The target is a TNT domain-containing protein from Segniliparus.

Target sequence: MTEPVAQLNSIPAGEEFDHFGPETGRWLYPKGVSFASRSLPPESLVEPYQTYTATGEPFLPGWGLEESRAVPWFGQPGGGVQYLIVAPPGELPCVESLVLMGVLEPGSWK

Starting nanobody, numbered sequentially along the chain: QVQLQESGGGLVQPGGSLRLSCAASGLTSSKYRWSWYRQAPGKERELVATTDNTVDSTQYADSVKGRFTISRDNAKNTVSLQMNSLKPEDTAVYYCNLGTWEDGDRGQYWGQGTQVTVSS

In silico complex, binder last:
Amino acid sequence: MTEPVAQLNSIPAGEEFDHFGPETGRWLYPKGVSFASRSLPPESLVEPYQTYTATGEPFLPGWGLEESRAVPWFGQPGGGVQYLIVAPPGELPCVESLVLMGVLEPGSWK
Amino acid sequence: QVQLQESGGGLVQPGGSLRLSCAASGLTSSKYRWSWYRQAPGKERELVATTDNTVDSTQYADSVKGRFTISRDNAKNTVSLQMNSLKPEDTAVYYCNLGTWEDGDRGQYWGQGTQVTVSS
């Protein structure tokens, strides 16, 4: 079986990500990838936007990020790198979980 | 849970044709997008064709335009890839991918892959 392009089980400290939408969402993007490369619906631009910084803490067992490239959708060309949050059965694979776990911290709050 | 079942791969001579199919079970989203990817030995996985039910767009990799046709049957929750005029460089494992969108959440599902071999 072939996995997505890559699956990350740890993130180097200082790596930055962003996310459009509520913290219950399951997707992260490298900070600064163009909106068009994400293949999100245009209404995502008016959703809450937040940045996150990796702390360097390893994921708990069974947690991680699966790397892939966005395909064209919603009139957008795609092609940008994206990360799906993965978790063991019964867990909530969302941004909030990674923050509570200490893997990510919110902000570019100086 | 959405599950994908692929079929239709095989061995074919150059100039021949194959039709790949992929069926989804458990699909409940009203917005979705089908894709076919392929990965040849020693190469990165590449998008071959995609089609969706939101903006009804269909797109192909330049290398397959005019030879491959993606189609979907919404009643059966299936997607197909008709591959004509096959060339040795089309040899790869072909993967079905389903993207879903519901209430601000994107789902993504992969099939296990089916081998296509084009040899003289």

All structures and binding outcomes described here came from computer modelling rather than measurement.

The first variant combined Ser35Phe in CDR1 with Val55Tyr in CDR2 and was a poorer predicted binder than the starting design. Ser35 had only grazed the target's Val71, while Val55 had rested against its Phe74. With aromatic rings at both positions, no reliable pose emerged. Crowding was a possible cause, but it could not be pinned on either change.

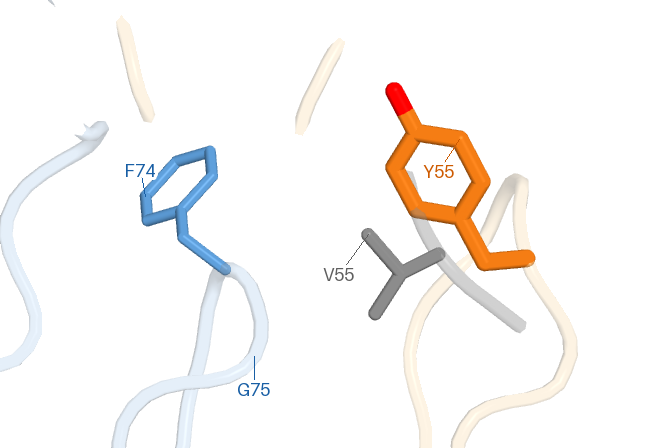
Val55Tyr near the target's Phe74 and Gly75, with the variant overlaid on the earlier pose, the old side chain gray, the new one orange and target residues blue. The close-ups each come from a single predicted structure, whose polar contacts are dashed; the description keeps to bonds found in a majority of the models.

Pairing Ser35Glu with Asp52Asn in CDR2 gave much lower predicted affinity than the start. Asp52 had lain against the target's Trp73, and the variant could not be placed with confidence. It removed a negative charge there and added one near the target's hydrophobic Val71, and either might have been costly.

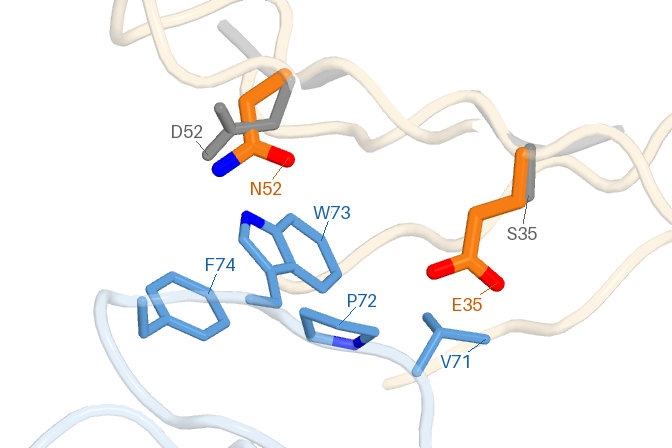
Asp52Asn and Ser35Glu, overlaid on the earlier pose, with the target's Val71, Pro72, Trp73 and Phe74.

A variant carrying Arg33Tyr in CDR1 and Arg106Pro in CDR3 was expected to be a far weaker binder. Arg33 had packed against the target's Val71 and Trp73. Arg106 had rested on the target's Trp27, made a backbone hydrogen bond to it, and reached the backbone of Arg38 and Ser39. Proline has no amide hydrogen to donate and restricts the loop's shape, which may have mattered, but the pose was uncertain and the two effects were inseparable.

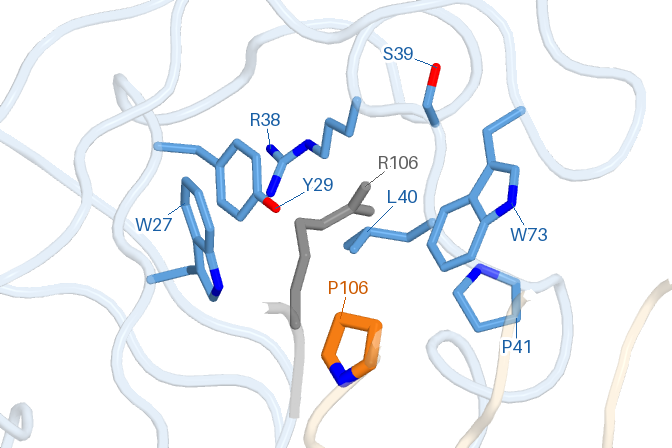
Arg106Pro with the target's Trp27, Tyr29, Arg38 to Pro41, and Trp73.

Gly104Tyr and Gly107Tyr, both in CDR3, together produced a much better predicted binder. Neither glycine had kept a steady contact. Now Tyr104 lay against the target's Pro22 and Glu47, and Tyr107 against its Arg26. In CDR2, Thr50 gained a contact with the target's Val71, while Val55 lost its own with Phe74. Flat rings suit both proline and arginine as partners, and replacing glycines may also have steadied the loop. The credit belonged to the pair, and this variant became the running best.

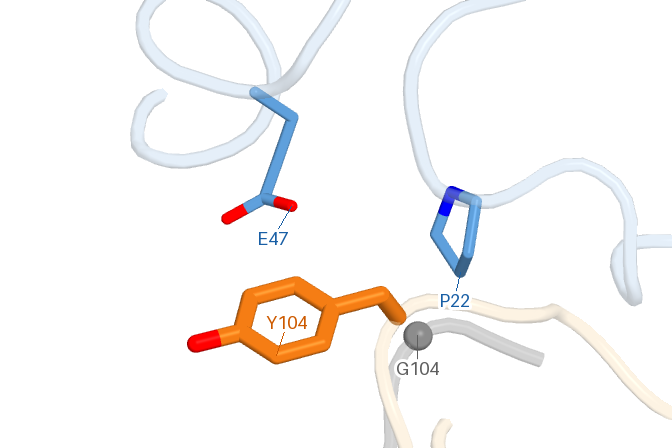
Gly104Tyr with the target's Pro22 and Glu47.

With Asp52Tyr and the CDR3 change Gly99Val added, predicted affinity fell far below that of the running best. Asp52 had packed against the target's Trp73, and Gly99 had just brushed the same residue. Two larger side chains may have been too much around that ring, although the model offered no dependable pose to show it.

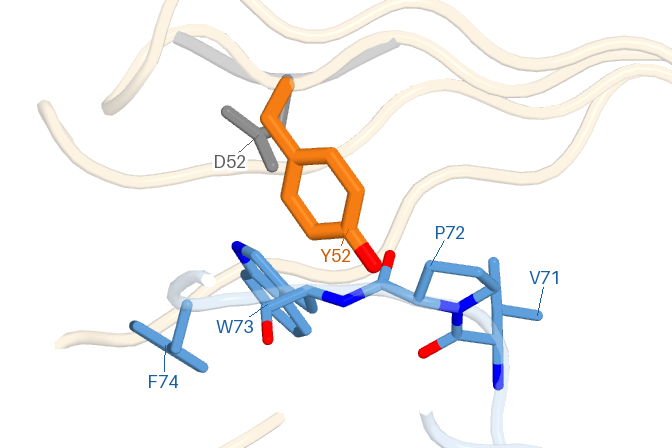
Asp52Tyr, overlaid on the earlier pose, beside the target's Val71 to Phe74.

Thr100Ser, in CDR3, made a poorer predicted binder. Both side chains had only marginal contact with the target's Trp73, so direct contacts did little to explain the result. The nanobody's Thr50 did lose its packing on the target's Val71, hinting that threonine's branched side chain helped hold the surrounding structure in place.

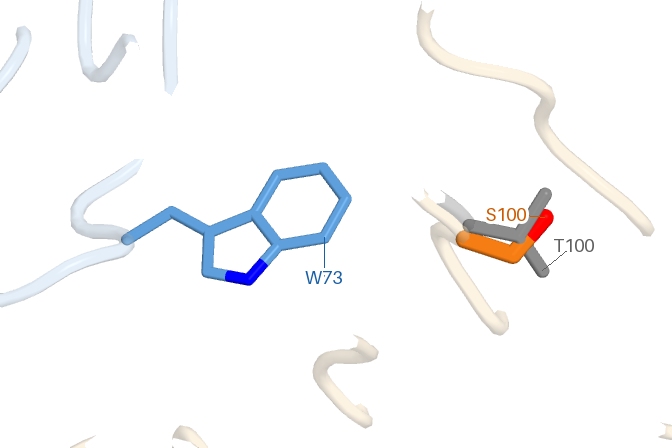
Thr100Ser beside the target's Trp73.

The CDR3 pair Trp101Ile and Arg106Leu lowered predicted affinity sharply. Trp101 had spanned the target's Leu40, Pro41, Trp73 and Phe74, and the smaller isoleucine no longer reached Leu40. Arg106 had made an extensive network, including hydrogen bonds to the target's Tyr29 and Gln82, whereas Leu106 kept only the backbone bond to Trp27. The pose shifted, and the nanobody's Lys31 lost a salt bridge with the target's Glu43. This variant alone could not show which change was responsible.

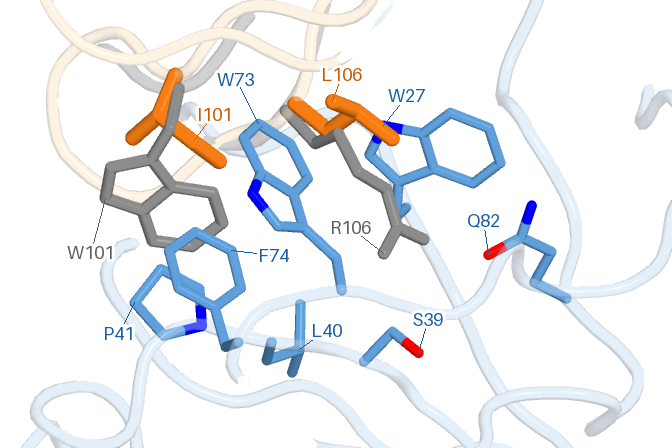
Arg106Leu and Trp101Ile with the target's Trp27, Ser39, Leu40, Pro41, Trp73, Phe74 and Gln82.

Tyr107Leu was expected to be a weaker binder than the running best. Leucine still touched the target's Arg26, but the neighbouring Arg106 of the nanobody lost its backbone hydrogen bond to that residue. An aromatic face can interact with arginine's positive charge in a way leucine cannot, and it may also have helped align the CDR3 backbone.

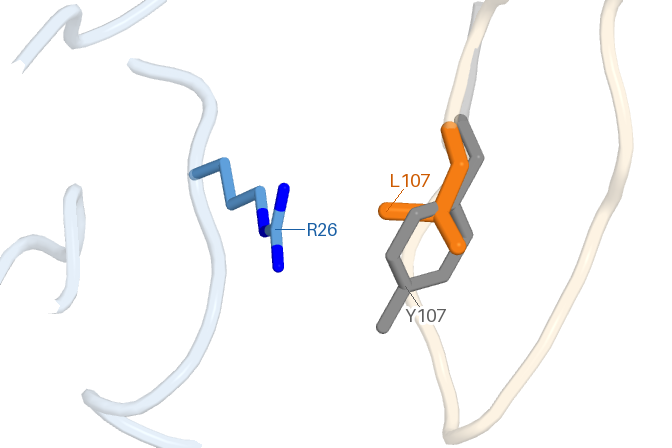
Tyr107Leu beside the target's Arg26.

Predicted affinity was higher with Tyr32Phe in CDR1. Tyr32 had scarcely met the target's Trp73, whereas Phe32 formed a backbone hydrogen bond to it. The nanobody's Asp52 also gained a hydrogen bond to the backbone of the target's Gly75. Since neither bond involved the new ring, removing the hydroxyl probably let the loops settle differently. The change was carried into the running best.

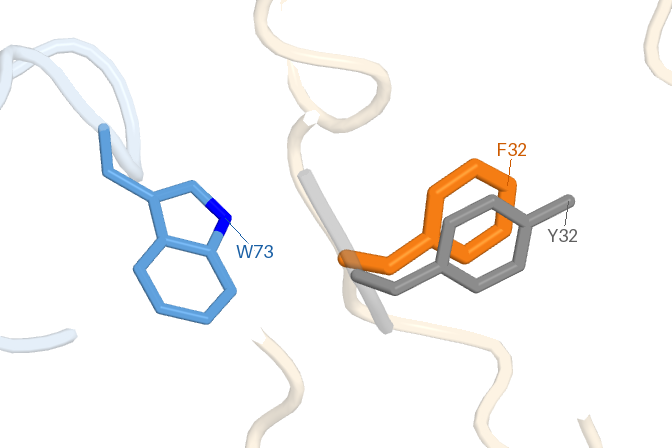
Tyr32Phe beside the target's Trp73.

Arg106Tyr gave a far poorer predicted binder. Tyrosine preserved the backbone bonds to the target's Arg26 and Trp27 and the packing on Trp27 and Trp73, but not arginine's hydrogen bonds to Tyr29, Gln82, Arg38 and Ser39. Elsewhere, the nanobody's Asp52 lost its bonds to the backbone of the target's Phe74 and Gly75, and Lys31 left Phe74, while Leu47, Thr54 and Val55 gained contacts. This mixed exchange did not clearly account for so large a drop. A rigid ring may have fitted poorly between the two tryptophans.

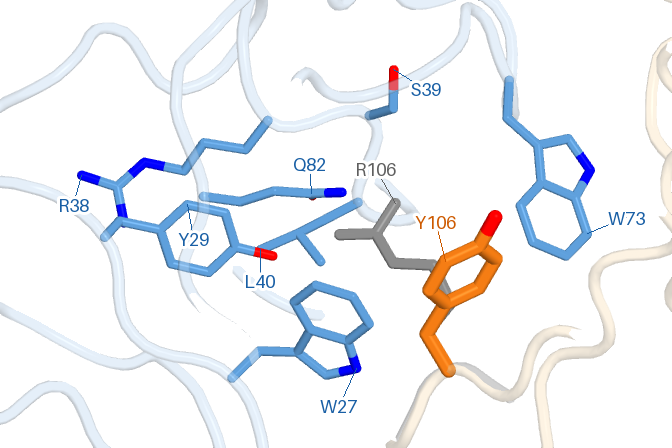
Arg106Tyr with the target's Trp27, Tyr29, Arg38, Ser39, Leu40, Trp73 and Gln82.

On its own, Asp52Asn brought predicted affinity down steeply. In the running best, Asp52 had packed on the target's Trp73 and hydrogen-bonded to the backbone of Phe74 and Gly75. The variant had no trustworthy pose. Asparagine is nearly the same size, so the carboxylate itself seemed to matter, perhaps as an acceptor for backbone amides. This change could also have been enough to explain the earlier loss alongside Ser35Glu.

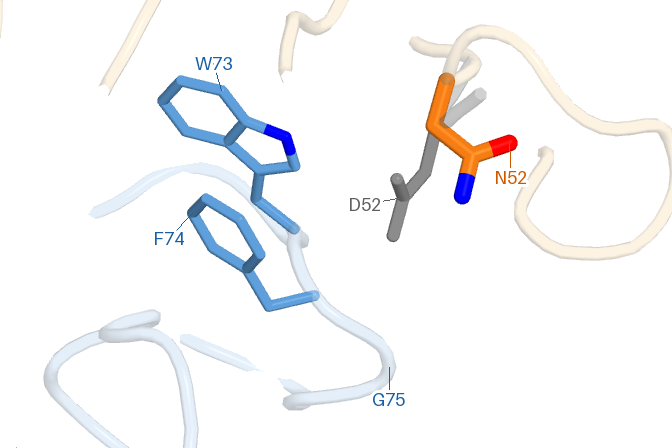
Asp52Asn, overlaid on the earlier pose, with the target's Trp73, Phe74 and Gly75.

The CDR3 variant Asp105Trp was expected to be a much weaker binder. Asp105 had sat against the target's Gly25 and held Arg26 through both a salt bridge and a hydrogen bond to its backbone. Tryptophan removed the charge and added considerable bulk where a short side chain had fitted closely, which plausibly explained why the complex could no longer be modelled with confidence.

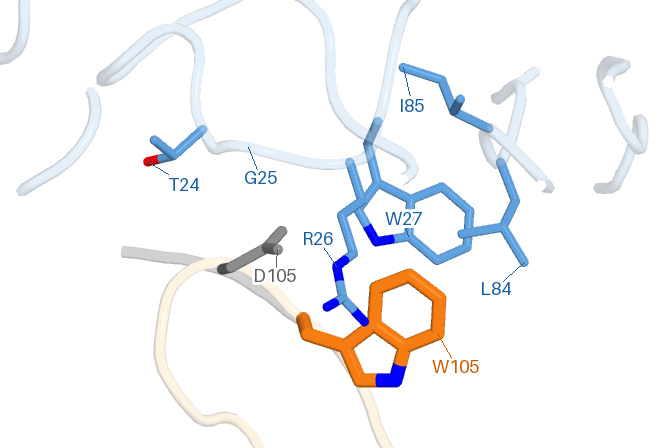
Asp105Trp with the target's Thr24 to Trp27, Leu84 and Ile85.

Asp105Glu was a poorer predicted binder, though by less than the tryptophan variant. Glutamate still touched the target's Arg26, bonded to its backbone and added a hydrogen bond to Trp27, but the salt bridge and the Gly25 contact disappeared. In the nanobody, Tyr104 came off the target's Pro22 and Arg106 lost its backbone bond to Arg26, although Leu47 gained a contact with Val71. Charge alone was apparently not enough, as one extra methylene seemed to misalign this stretch.

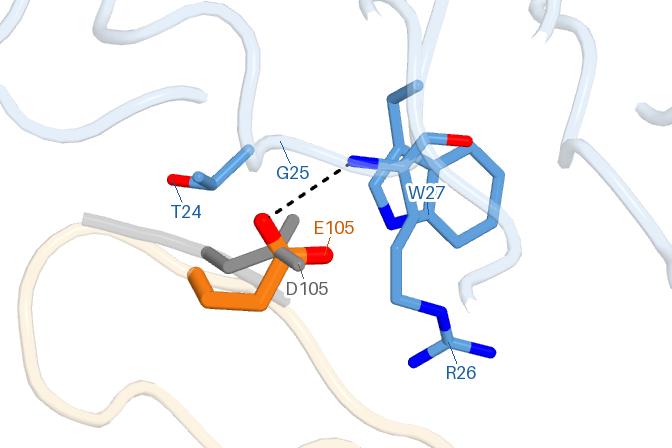
Asp105Glu with the target's Thr24, Gly25, Arg26 and Trp27.

Arg106Leu by itself gave higher predicted affinity and became the running best. Leucine kept the backbone bonds to the target's Arg26 and Trp27 and packed on Trp27 and Trp73, giving up arginine's other hydrogen bonds. The nanobody's Leu47 gained a contact with the target's Val71, and Thr54 both packed on and bonded to Trp73. Meanwhile Lys31 lost the target's Glu43 and Phe74, and Asp52 lost its bond to Phe74.

Arginine's polar network was therefore dispensable. Tyrosine had made the same direct contacts as leucine with a much worse outcome, so the contact pattern did not explain the difference, and a compact aliphatic shape may simply have fitted better. The result also pointed to Trp101Ile as the likely liability in the earlier pair, although that variant had lacked Phe32.

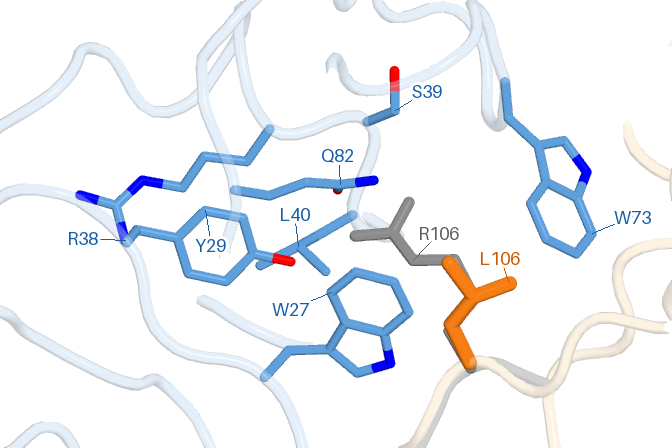
Arg106Leu with the target's Trp27, Tyr29, Arg38, Ser39, Leu40, Trp73 and Gln82.

With Arg33Leu, the nanobody was expected to be a far weaker binder. Leucine packed on the target's Val71 and Trp73 just as arginine had, but the nanobody's Trp101 lost its contact with Trp73. A regained salt bridge from Lys31 to the target's Glu43 and a new hydrogen bond from Asp52 to Trp73 did not compensate. Arginine's length or charge may have helped organise the side chains around that tryptophan.

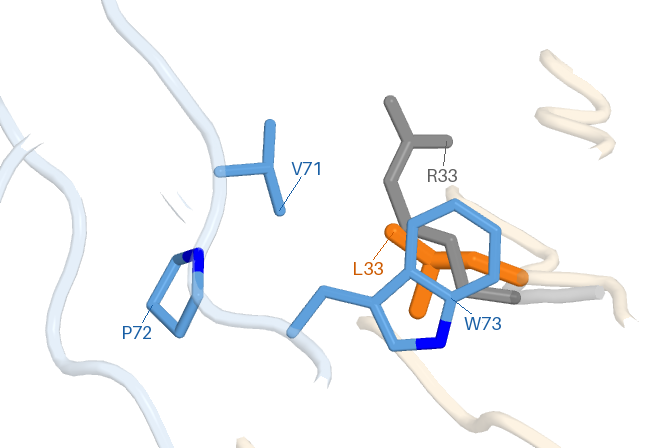
Arg33Leu with the target's Val71, Pro72 and Trp73.

Gly99Trp lowered predicted affinity. Where glycine had hardly reached the target's Trp73, the indole packed against Trp27, Val71 and Trp73. The nanobody's Lys31, Arg33 and Leu106 also gained contacts, but Leu47 and Thr50 came away from the target's Val71, and Gln59 from its Pro72. The ring seemed to act as a wedge, making its own contacts at its neighbours' expense.

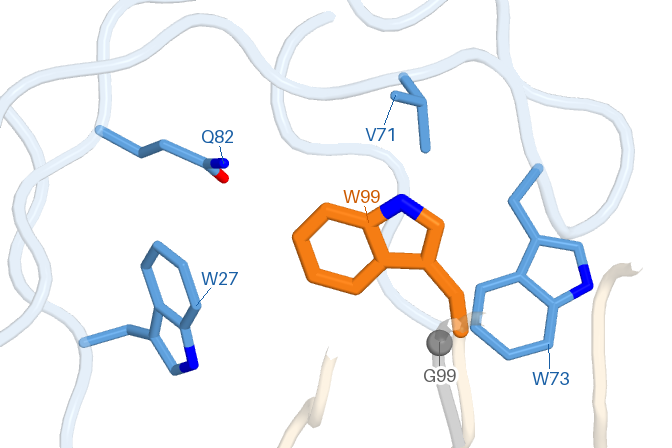
Gly99Trp with the target's Trp27, Val71, Trp73 and Gln82.

The best design overall carried Tyr32Phe, Gly104Tyr, Arg106Leu and Gly107Tyr. It was a much better predicted binder than the start, and its interface was modelled with confidence.

Final sequence: QVQLQESGGGLVQPGGSLRLSCAASGLTSSKFRWSWYRQAPGKERELVATTDNTVDSTQYADSVKGRFTISRDNAKNTVSLQMNSLKPEDTAVYYCNLGTWEDYDLYQYWGQGTQVTVSS

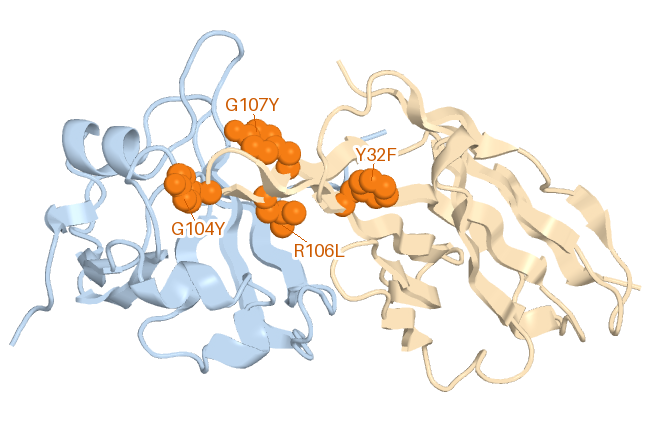
The whole final complex, with the target pale blue, the nanobody pale orange and side chains that differ from the start as orange spheres.

The predictions favored a binder that gripped two parts of this target. Around the target's loop from Val71 to Phe74, the nanobody did best with a long arginine at 33, aspartate at 52, and tryptophan at 101 bridging across to the target's Leu40 and Pro41. Its Leu47, Thr50, Thr54, Val55 and Gln59 completed that surface, while Phe32 and Thr100 appeared to help indirectly. Along the target's Gly25 to Trp27, the favored CDR3 offered a short acidic side chain at 105 and an aromatic ring at 107 for Arg26, with leucine at 106 packing on Trp27 and Trp73 while its backbone made hydrogen bonds. Tyrosine at 104, tested only together with Tyr107, extended the interface to the target's Pro22 and Glu47.

The predictions disfavored neutralising the nanobody's Asp52, lengthening or replacing Asp105, shortening Arg33, and placing tyrosine at 106 or bulk at 99. Shrinking Trp101, putting proline at 106 and enlarging 35 or 55 also looked unpromising, though these were tried only in pairs. Added bulk was favored where it reached unused target surface without displacing the contacts already in place.